The target was a TetR/AcrR family transcriptional regulator from Leptospira, and the sequence used may represent only one domain of it. The site was a largely helical surface with adjoining loops, where aromatic side chains lay among charged and polar ones. The starting design was a helical minibinder of 65 residues.

Target sequence: MVTWMENNTLSETVSISSEPELTPDTDSARDDKEANHEKTQRKQDESKARIIRSAMKLFAERGFFETRIPEIAAHAKVGVGSLYRHFRNKDDIFNEAFRTAAHEFSKFFDEASLKNSSPRERFFDFWQGLGTFSHRKLDQLILIERNLSSYLLDEESRKEANLLRKKISDYFTPFPGETHLQSVYPSIILGSFTGILRSQAISDKRLETAILKESAEMLWDGFSKLPKSEPNKKKEKQNRKS

Starting binder sequence: MSDSIREVLRELEQAVRDEDPDLADVIESIREGRGKNPENILRNIKVLFEDDPEAYEAIKARIES

Co-folded model of the target and the binder:
């Protein structure tokens, strides 16, 4: 991975980009505890992050009701007591996981350039972006898609879900015309993409470039048959006499 | 997209294919995709290399040149 970059000229000394965020798993074993206040604080921060990542994965795979707190703790390699130090209950974990996923998704798609792009170009860019996002953040994408309209969202998470739905809809503006489908476009697009991913995982296949291209073309062909932009209906109806 | 951007992506794809074939497949899909303006290409590359920001900056410099 690094070889191509090193051949091409970073101007300066290149350090390894990420901090080592993990220490070896020797776990406190026979350790002394005296300097552990500093380690304990850092372990608490790392524990919260592990809990959120594990919750995203388990909620994405199983859903909210089929996921148990002890399973999250075991997957995150933390004690259940440590989990309760960070979160009151499963609802708190779920909502923070959802908001974390929503923030990452929004950040990725907020950086897209939509100016001077046709609706077709924006659709294919969005679909390609889902492929890119899912490569690194699959659990987050599934969690978002499953839960955008979930009654499990608390008030703060619901506000974020509403903003996210608006961002997705705006991505396709000025997409043709008002239709009965406008309120469900985000769900159709995200659900179709995640459905493809689930189908490939069941078949033990990777997400292939050809599948991404052909599914985008199929969906775009359907979208392009929707009604074209309708002028403001209030003004147009007044003019339509005779 | 320009031929030069397409070539950068092809080189990047080949450089990573042996170590991370799943990443190489995603880069291939970007290279073969339709929405190929440089800004959106860079957005995709940025998330793929978020753990290696110096790699991202080198790729960005090549694409924007």
């Amino acid at each position: 991975m690094v070889t191509w970059m090193e051949n091409n000229t970073l101007s300066e000394t290149v350090s390894i980009s990420s901090e080592p965020e993990l220490t070896p798993d020797t776990d406190s074993a026979r350790d002394d505890k005296e300097a552990n206040h500093e380690k304990t604080q850092r372990k608490q921060d790392e524990s919260k992050a592990r809990i959120i990542r594990s919750a995203m994965k388990l909620f994405a795979e199983r859903g909210f009701f089929e996921t148990r707190i002890p399973e999250i703790a075991a997957h995150a390699k933390v004690g259940v007591g440590s989990l309760y130090r960070h979160f009151r209950n499963k609802d708190d974990i779920f909502n923070e996981a959802f908001r974390t996923a929503a923030h990452e998704f929004s950040k990725f798609f907020d950086e897209a350039s939509l100016k001077n792009s046709s609706p077709r170009e924006r659709f294919f860019d969005f679909w390609q972006g889902l492929g890119t996002f899912s490569h690194r953040k699959l659990d987050q994408l599934i969690l978002i898609e499953r839960n955008l309209s979930s009654y499990l969202l608390d008030e703060e998470s619901r506000k974020e879900a509403n903003l996210l739905r608006k961002k997705i809809s705006d991505y396709f503006t000025p997409f043709p015309g008002e239709t009965h489908l406008q309120s469900v476009y985000p769900s159709i697009i995200l659900g179709s993409f995640t459905g493809i991913l689930r189908s490939q995982a069941i078949s033990d296949k990777r997400l292939e470039t050809a599948i991404l291209k052909e599914s985008a073309e199929m969906l775009w062909d359907g979208f392009s048959k929707l009604p074209k932009s309708e002028p403001n209906k209030k003004k147009e109806k007044q003019n339509r006499k005779s | 997209m320009s031929d030069s951007i397409r070539e950068v992506l092809r080189e990047l794809e080949q450089a990573v294919r042996d170590e991370d074939p799943d990443l190489a497949d995603v880069i291939e899909s970007i290279r073969e995709g339709r929405g190929k303006n440089p800004e959106n290409i860079l957005r995709n590359i940025k998330v793929l290399f978020e753990d290696d920001p110096e790699a991202y900056e080198a790729i960005k410099a090549r694409i924007e040149s």

All structures and all changes in binding came from computation, not experiment. Each step made substitutions in the baseline, meaning the best design up to that point, and was compared with it.

The first step combined p.Leu23His and p.Asp51His. Binder Leu23, in helix 2, had rested against target His135, and Asp51, in the loop after helix 3, had formed a salt bridge with target Arg136. The variant scored far below the baseline. No reliable binding arrangement emerged, so there were no new contacts to inspect. Making a hydrophobic contact more polar while removing a charge pair may have been too costly, but the two effects could not be separated.

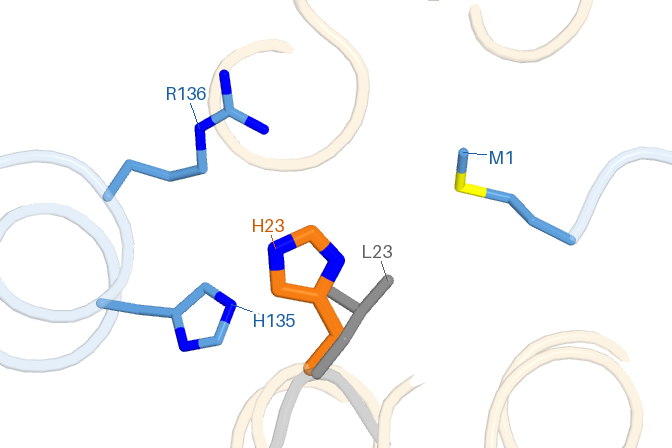
The p.Leu23His substitution laid onto the earlier design's pose near target Met1, His135 and Arg136, with the old side chain gray, the new one orange and target residues blue. Throughout, dashed lines are the polar contacts of just the one model drawn; the description keeps to bonds found in a majority of the models.

Next came p.Phe49Leu and p.Asp51Pro. Binder Phe49, in helix 3, had made no consistent contact with the target, while Asp51 had paired with target Arg136. This design ranked level with the baseline and was not kept. Leu49 also made no lasting contact, and Pro51 lay against Arg136. The binder shifted, losing packing at target Phe124 and Thr209 and between its own Glu50 and target Arg136. The Asp51 salt bridge therefore seemed dispensable, at least in this combination.

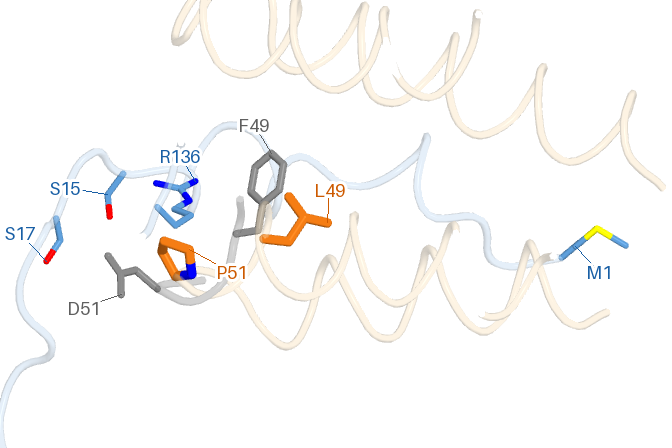
The p.Asp51Pro and p.Phe49Leu substitutions, with target Met1, Ser15, Ser17 and Arg136.

The substitution p.Ser29Thr changed a helix 2 residue that had hydrogen-bonded to target Gln128 and touched target Thr209. Predicted binding was essentially unchanged, and the baseline stood. Thr29 kept the Thr209 contact but not the hydrogen bond, while binder Arg43 gained a hydrogen bond to the backbone of target Phe108. Either the lost bond mattered little or the gain offset it.

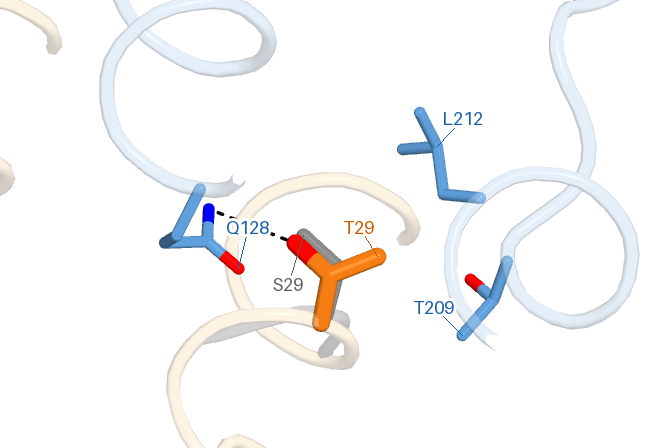
The p.Ser29Thr substitution, with target Gln128, Thr209 and Leu212.

The following step altered helix 3 with p.Asn40Pro, p.Lys46Phe and p.Leu48Ile. Binder Asn40 had hydrogen-bonded to target Asp125 and the Ser113 backbone, Lys46 had only grazed target Glu111, and Leu48 had lain against target Thr132 and His135. The result ranked far lower, and the binder could not be placed with confidence. Proline cannot donate the hydrogen bonds that asparagine does, and β-branched isoleucine suits helices less well than leucine. Any of the three changes might have been responsible.

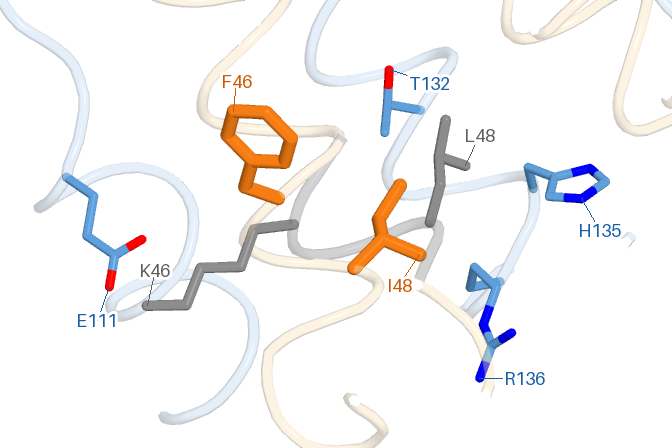
The p.Leu48Ile and p.Lys46Phe substitutions laid onto the earlier design's pose, with target Glu111, Thr132, His135 and Arg136.

Another step paired p.Glu11Ile with p.Arg34Gln. Binder Glu11, in helix 1, had touched target Trp4. Arg34, in the loop between helices 2 and 3, had leaned on target Phe124 and formed a salt bridge with Glu217, while sitting near the like-charged Arg120. The pair was predicted to weaken binding greatly and gave no dependable model of the complex. Glutamine is shorter and uncharged, so it may have given up those favorable contacts without replacing them, though Ile11 could equally have been the cause.

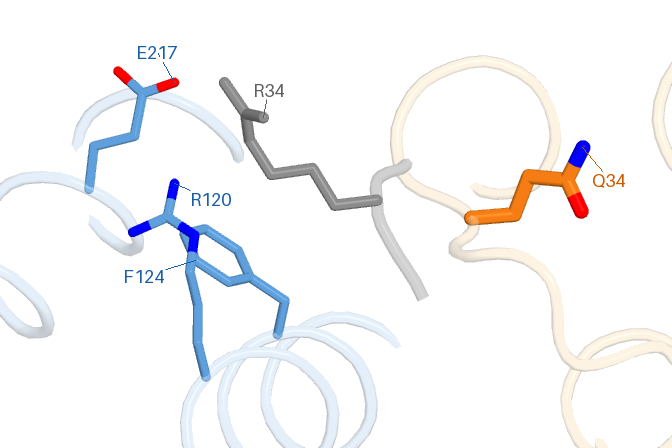
The p.Arg34Gln substitution laid onto the earlier design's pose, with target Arg120, Phe124 and Glu217.

The same loop then received p.Arg34Tyr and p.Gly35Tyr. Binder Arg34 had been lying by target Arg120, Phe124 and Glu217, and Gly35 had scarcely reached target Asp125. This variant scored above the baseline and replaced it. Tyr34 retained the packing on Phe124 and Tyr35 settled against Asp125, although binder Glu50 no longer packed against target Arg136. The rings probably covered more surface, and removing the positive charge near Arg120 may have helped. Neither tyrosine was tested alone, but together they showed that the Glu217 salt bridge could be spared.

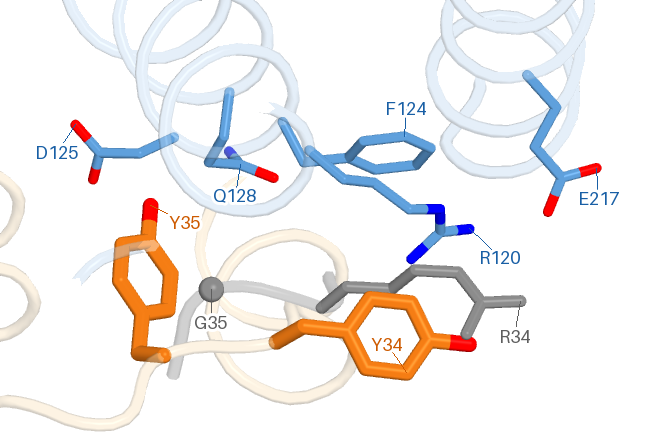
The p.Arg34Tyr and p.Gly35Tyr substitutions, with target Arg120, Phe124, Asp125, Gln128 and Glu217.

With both tyrosines in place, the next step applied p.Asn40Val, p.Arg43Lys and p.Leu48Ser. Binder Asn40 had touched target Ala112 and hydrogen-bonded to the Ser113 backbone, and Leu48 had covered target Thr132 and His135. Arg43 had stretched along target Phe108, Glu111 and Ala112, bonding to the Phe108 backbone and pairing with Asp125. The design ranked far lower, with no trustworthy placement. Lysine preserves arginine's charge but not its broad hydrogen-bonding group, valine has no polar side-chain atoms, and serine offers little hydrophobic surface. Several helix 3 contacts may thus have weakened at once.

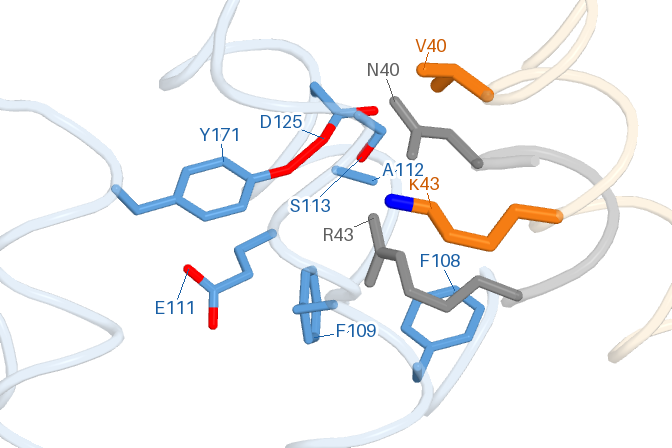
The p.Arg43Lys and p.Asn40Val substitutions, with target Phe108, Phe109, Glu111, Ala112, Ser113, Asp125 and Tyr171.

Then came p.Glu19His and p.Leu48Asp. Binder Glu19, in helix 1, had no persistent partner on the target, whereas Leu48 had sat against target Thr132 and His135. The score fell far below the baseline, and the binder's position was left uncertain. Aspartate was the likelier cause, since it put a charge where a hydrophobic side chain had packed. Every variant that replaced Leu48 had fared badly, although each also carried other changes.

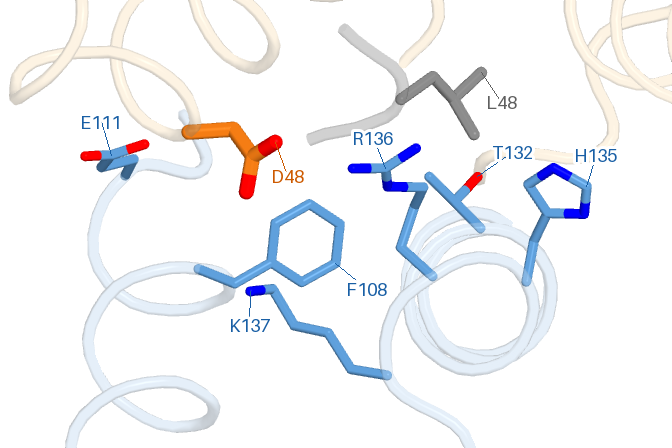
The p.Leu48Asp substitution laid onto the earlier design's pose, with target Phe108, Glu111, Thr132, His135, Arg136 and Lys137.

The next combination was p.Asp22Trp, p.Glu32Asn and p.Asn40His. In helix 2, binder Asp22 had formed a salt bridge with target Arg206, and Glu32 had brushed target Thr209. Asn40 had contacted target Ala112 and Ser113. These substitutions were predicted to weaken binding. The binder moved, with Trp22 against target His135 and Asn32 still marginal. His40 kept the Ser113 backbone bond and reached target Leu114 and Asp125, while binder Ala15 and Asp20 picked up contacts with target Met5 and His135, respectively. The bulkier side chains may have forced a poorer fit, but the contacts alone did not explain the decline.

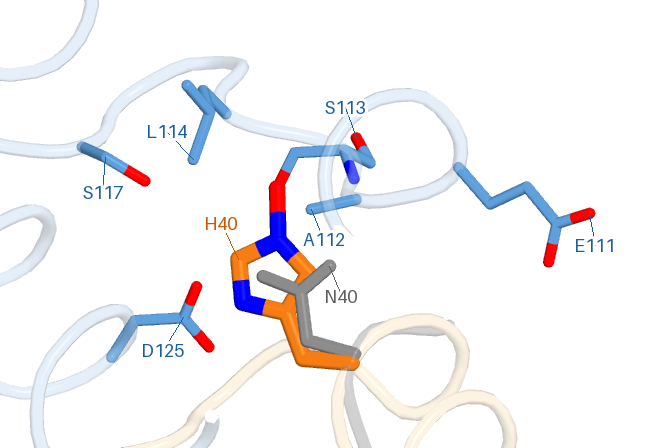
The p.Asn40His substitution, with target Glu111, Ala112, Ser113, Leu114, Ser117 and Asp125.

A further step brought p.Asp22Glu, p.Asn40Lys and p.Glu50Asp. Binder Asp22 had paired with target Arg206, and Asn40 had bonded to the target Ser113 backbone. Glu50, just after helix 3, had formed salt bridges with target Arg136 and Lys137. The variant ranked lower. In a shifted pose, Glu22 touched His135 and Arg206 without a salt bridge, Lys40 left Ser113 to pair with Asp125, and Asp50 retained only Lys137. Binder Tyr34 gained contacts with target Asp125 and Gln128, while Tyr35 lost its packing on Asp125 and Arg43 its packing on Ala112. The new charge pair apparently did not repay this rearrangement.

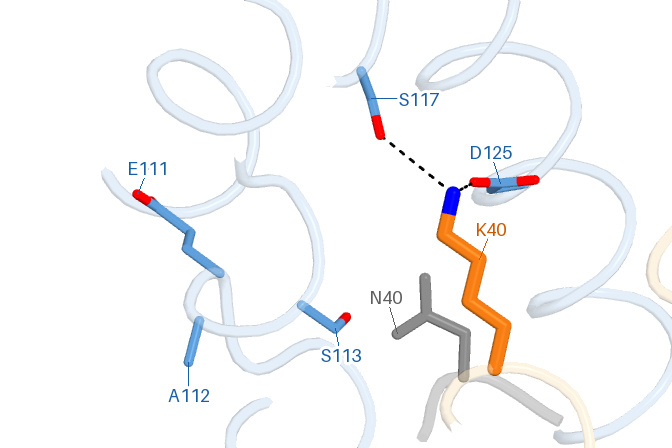
The p.Asn40Lys substitution, with target Glu111, Ala112, Ser113, Ser117 and Asp125.

The step that followed combined p.Asp22Ala, p.Asn40Glu and p.Asn44His. Binder Asp22 and Asn40 had been engaging target Arg206 and Ala112–Ser113, respectively, and Asn44, in helix 3, had hydrogen-bonded to target Thr132. The set was predicted to strengthen binding and became the baseline. His44 kept the Thr132 bond and added packing on target Gln128. Ala22 made only glancing contact, but binder Pro21 now met target Arg206 and Glu28 hydrogen-bonded to target Thr209. Glu40 sat near the like-charged Asp125, ordinarily a liability. The histidine ring and a reseated helix 2 plausibly outweighed this, though no single substitution could be credited.

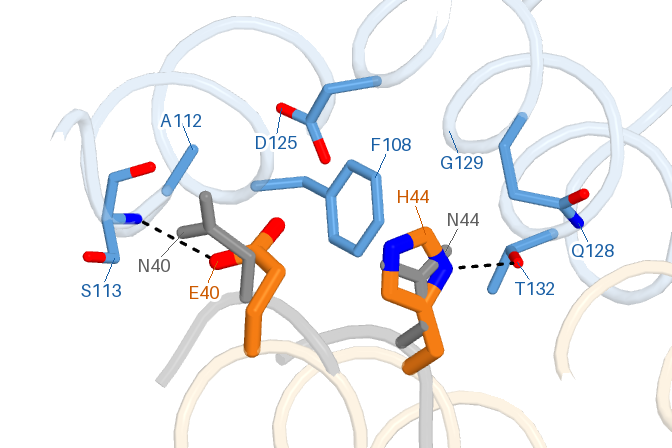
The p.Asn44His and p.Asn40Glu substitutions, with target Phe108, Ala112, Ser113, Asp125, Gln128, Gly129 and Thr132.

On that background, p.Ala22Val enlarged a binder residue that had only skimmed target His135 and Arg206. It scored below the baseline. Val22 touched target Met1, and binder His44 gained a hydrogen bond to target Asp125. However, binder Val26 lost target His135, and Leu12 and Ala15 lost target Trp4. A branched side chain may have disturbed the seating of helix 2, consistent with the lower ranks of the tryptophan and glutamate variants at this position.

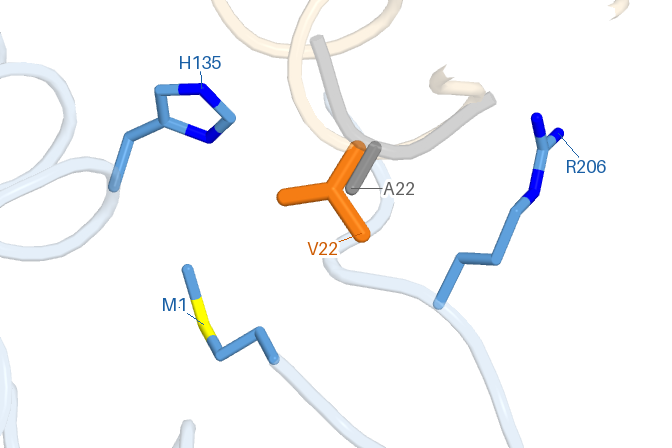
The p.Ala22Val substitution, with target Met1, His135 and Arg206.

The substitution p.Asp20Thr fell in the short loop before helix 2, where binder Asp20 had made only faint contact with target His135. It ranked far lower, and no convincing complex was predicted. So slight a contact could not explain the drop. Aspartate often caps the start of a helix and may have been shaping the binder itself, although threonine can also cap helices.

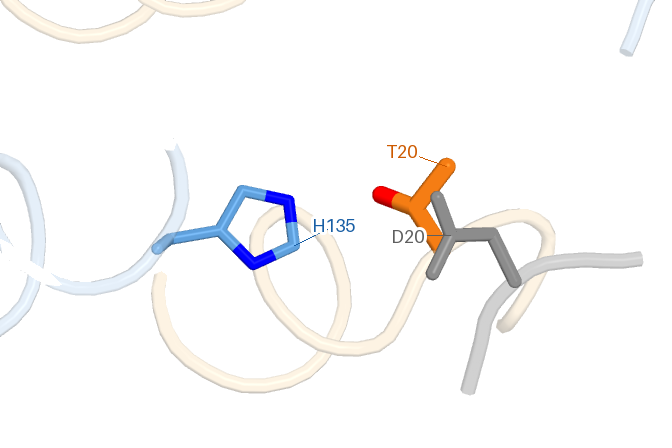
The p.Asp20Thr substitution laid onto the earlier design's pose, with target His135.

In p.His44Leu, the binder residue replaced had lain against target Gln128 and Thr132 and hydrogen-bonded to the latter. The change was predicted to weaken binding sharply. Leu44 touched target Phe108 and Thr132 but gave up the hydrogen bond and the Gln128 contact. Binder Arg43 also lost its salt bridge with target Asp125, Val47 lost Thr132, and Ala55 lost Met5. Since both asparagine and histidine had bonded to Thr132, this position appeared to need a polar group as well as a good fit.

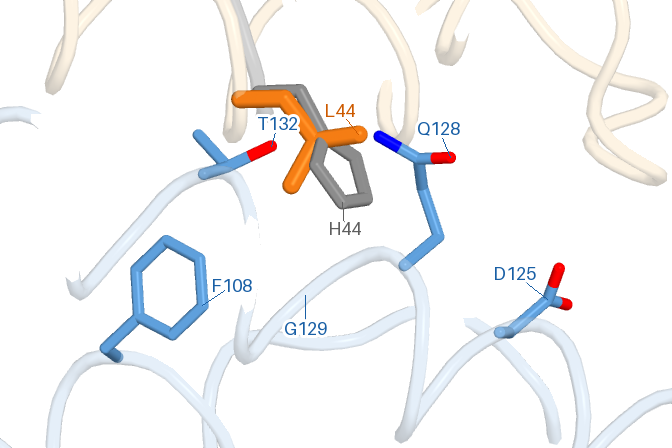
The p.His44Leu substitution, with target Phe108, Asp125, Gln128, Gly129 and Thr132.

One helical turn further along, p.Val47Phe replaced a binder residue that had touched target Phe108, Thr132 and Arg136. The variant scored above the baseline and was kept. Phe47 preserved those contacts and reached target Phe133 and Lys137, and its backbone hydrogen-bonded to Arg136. The ring probably filled space that valine had left open among the target's phenylalanines and the aliphatic stems of its basic residues. The gain came even though binder Ala15 and Ala55 lost contact with target Trp4 and Met5.

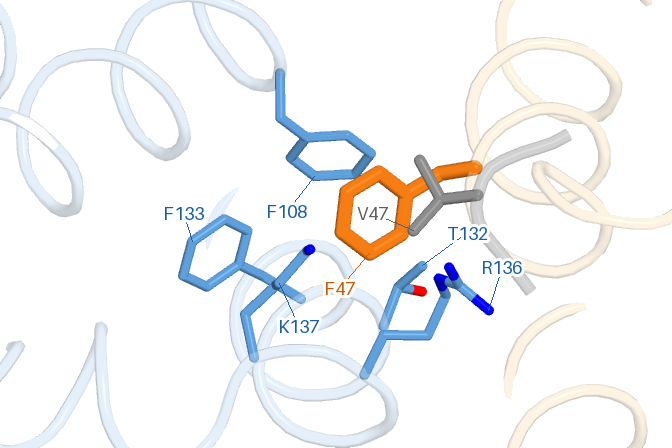
The p.Val47Phe substitution, with target Phe108, Thr132, Phe133, Arg136 and Lys137.

This design was the best overall and ranked far higher than the start, with a confidently predicted interface. It carried p.Asp22Ala, p.Arg34Tyr, p.Gly35Tyr, p.Asn40Glu, p.Asn44His and p.Val47Phe.

Final binder sequence: MSDSIREVLRELEQAVRDEDPALADVIESIREGYYKNPEEILRHIKFLFEDDPEAYEAIKARIES

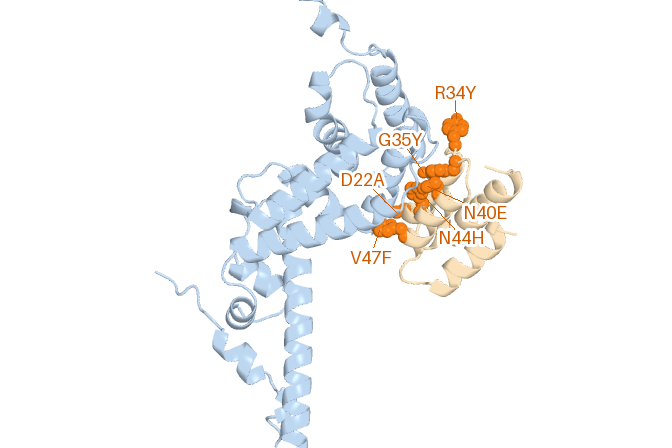
The whole final complex, with the target pale blue, the binder pale orange and the side chains that differ from the start as orange spheres.

Overall, the predictions favored a binder whose helix 3 lay across target Phe108, Asp125, Gln128 and Thr132. Single substitutions gave the clearest support for an aromatic ring at binder position 47, reaching target Phe133, and for histidine over leucine at 44, bonding to target Thr132 and, in the final model, Asp125. Combined substitutions suggested keeping Arg43 for target Phe108 and Asp125, and hydrophobic Leu23 and Leu48 against target His135. The predictions also favored tyrosines at 34 and 35 as a pair, a small residue at 22 and aspartate at 20. Glu40, which finally bonded to the target Ser113 backbone, was supported only in combination.

The changes to avoid were bulk at binder position 22, a purely hydrophobic side chain at 44 and, less certainly, polar replacements for Leu48. Peripheral salt bridges to target Arg136, Arg206 and Glu217 could each be given up, and the final interface no longer involved the target's N-terminal segment. The predictions appeared to reward close packing and well-placed hydrogen bonds at the center of the site more than added charge pairs.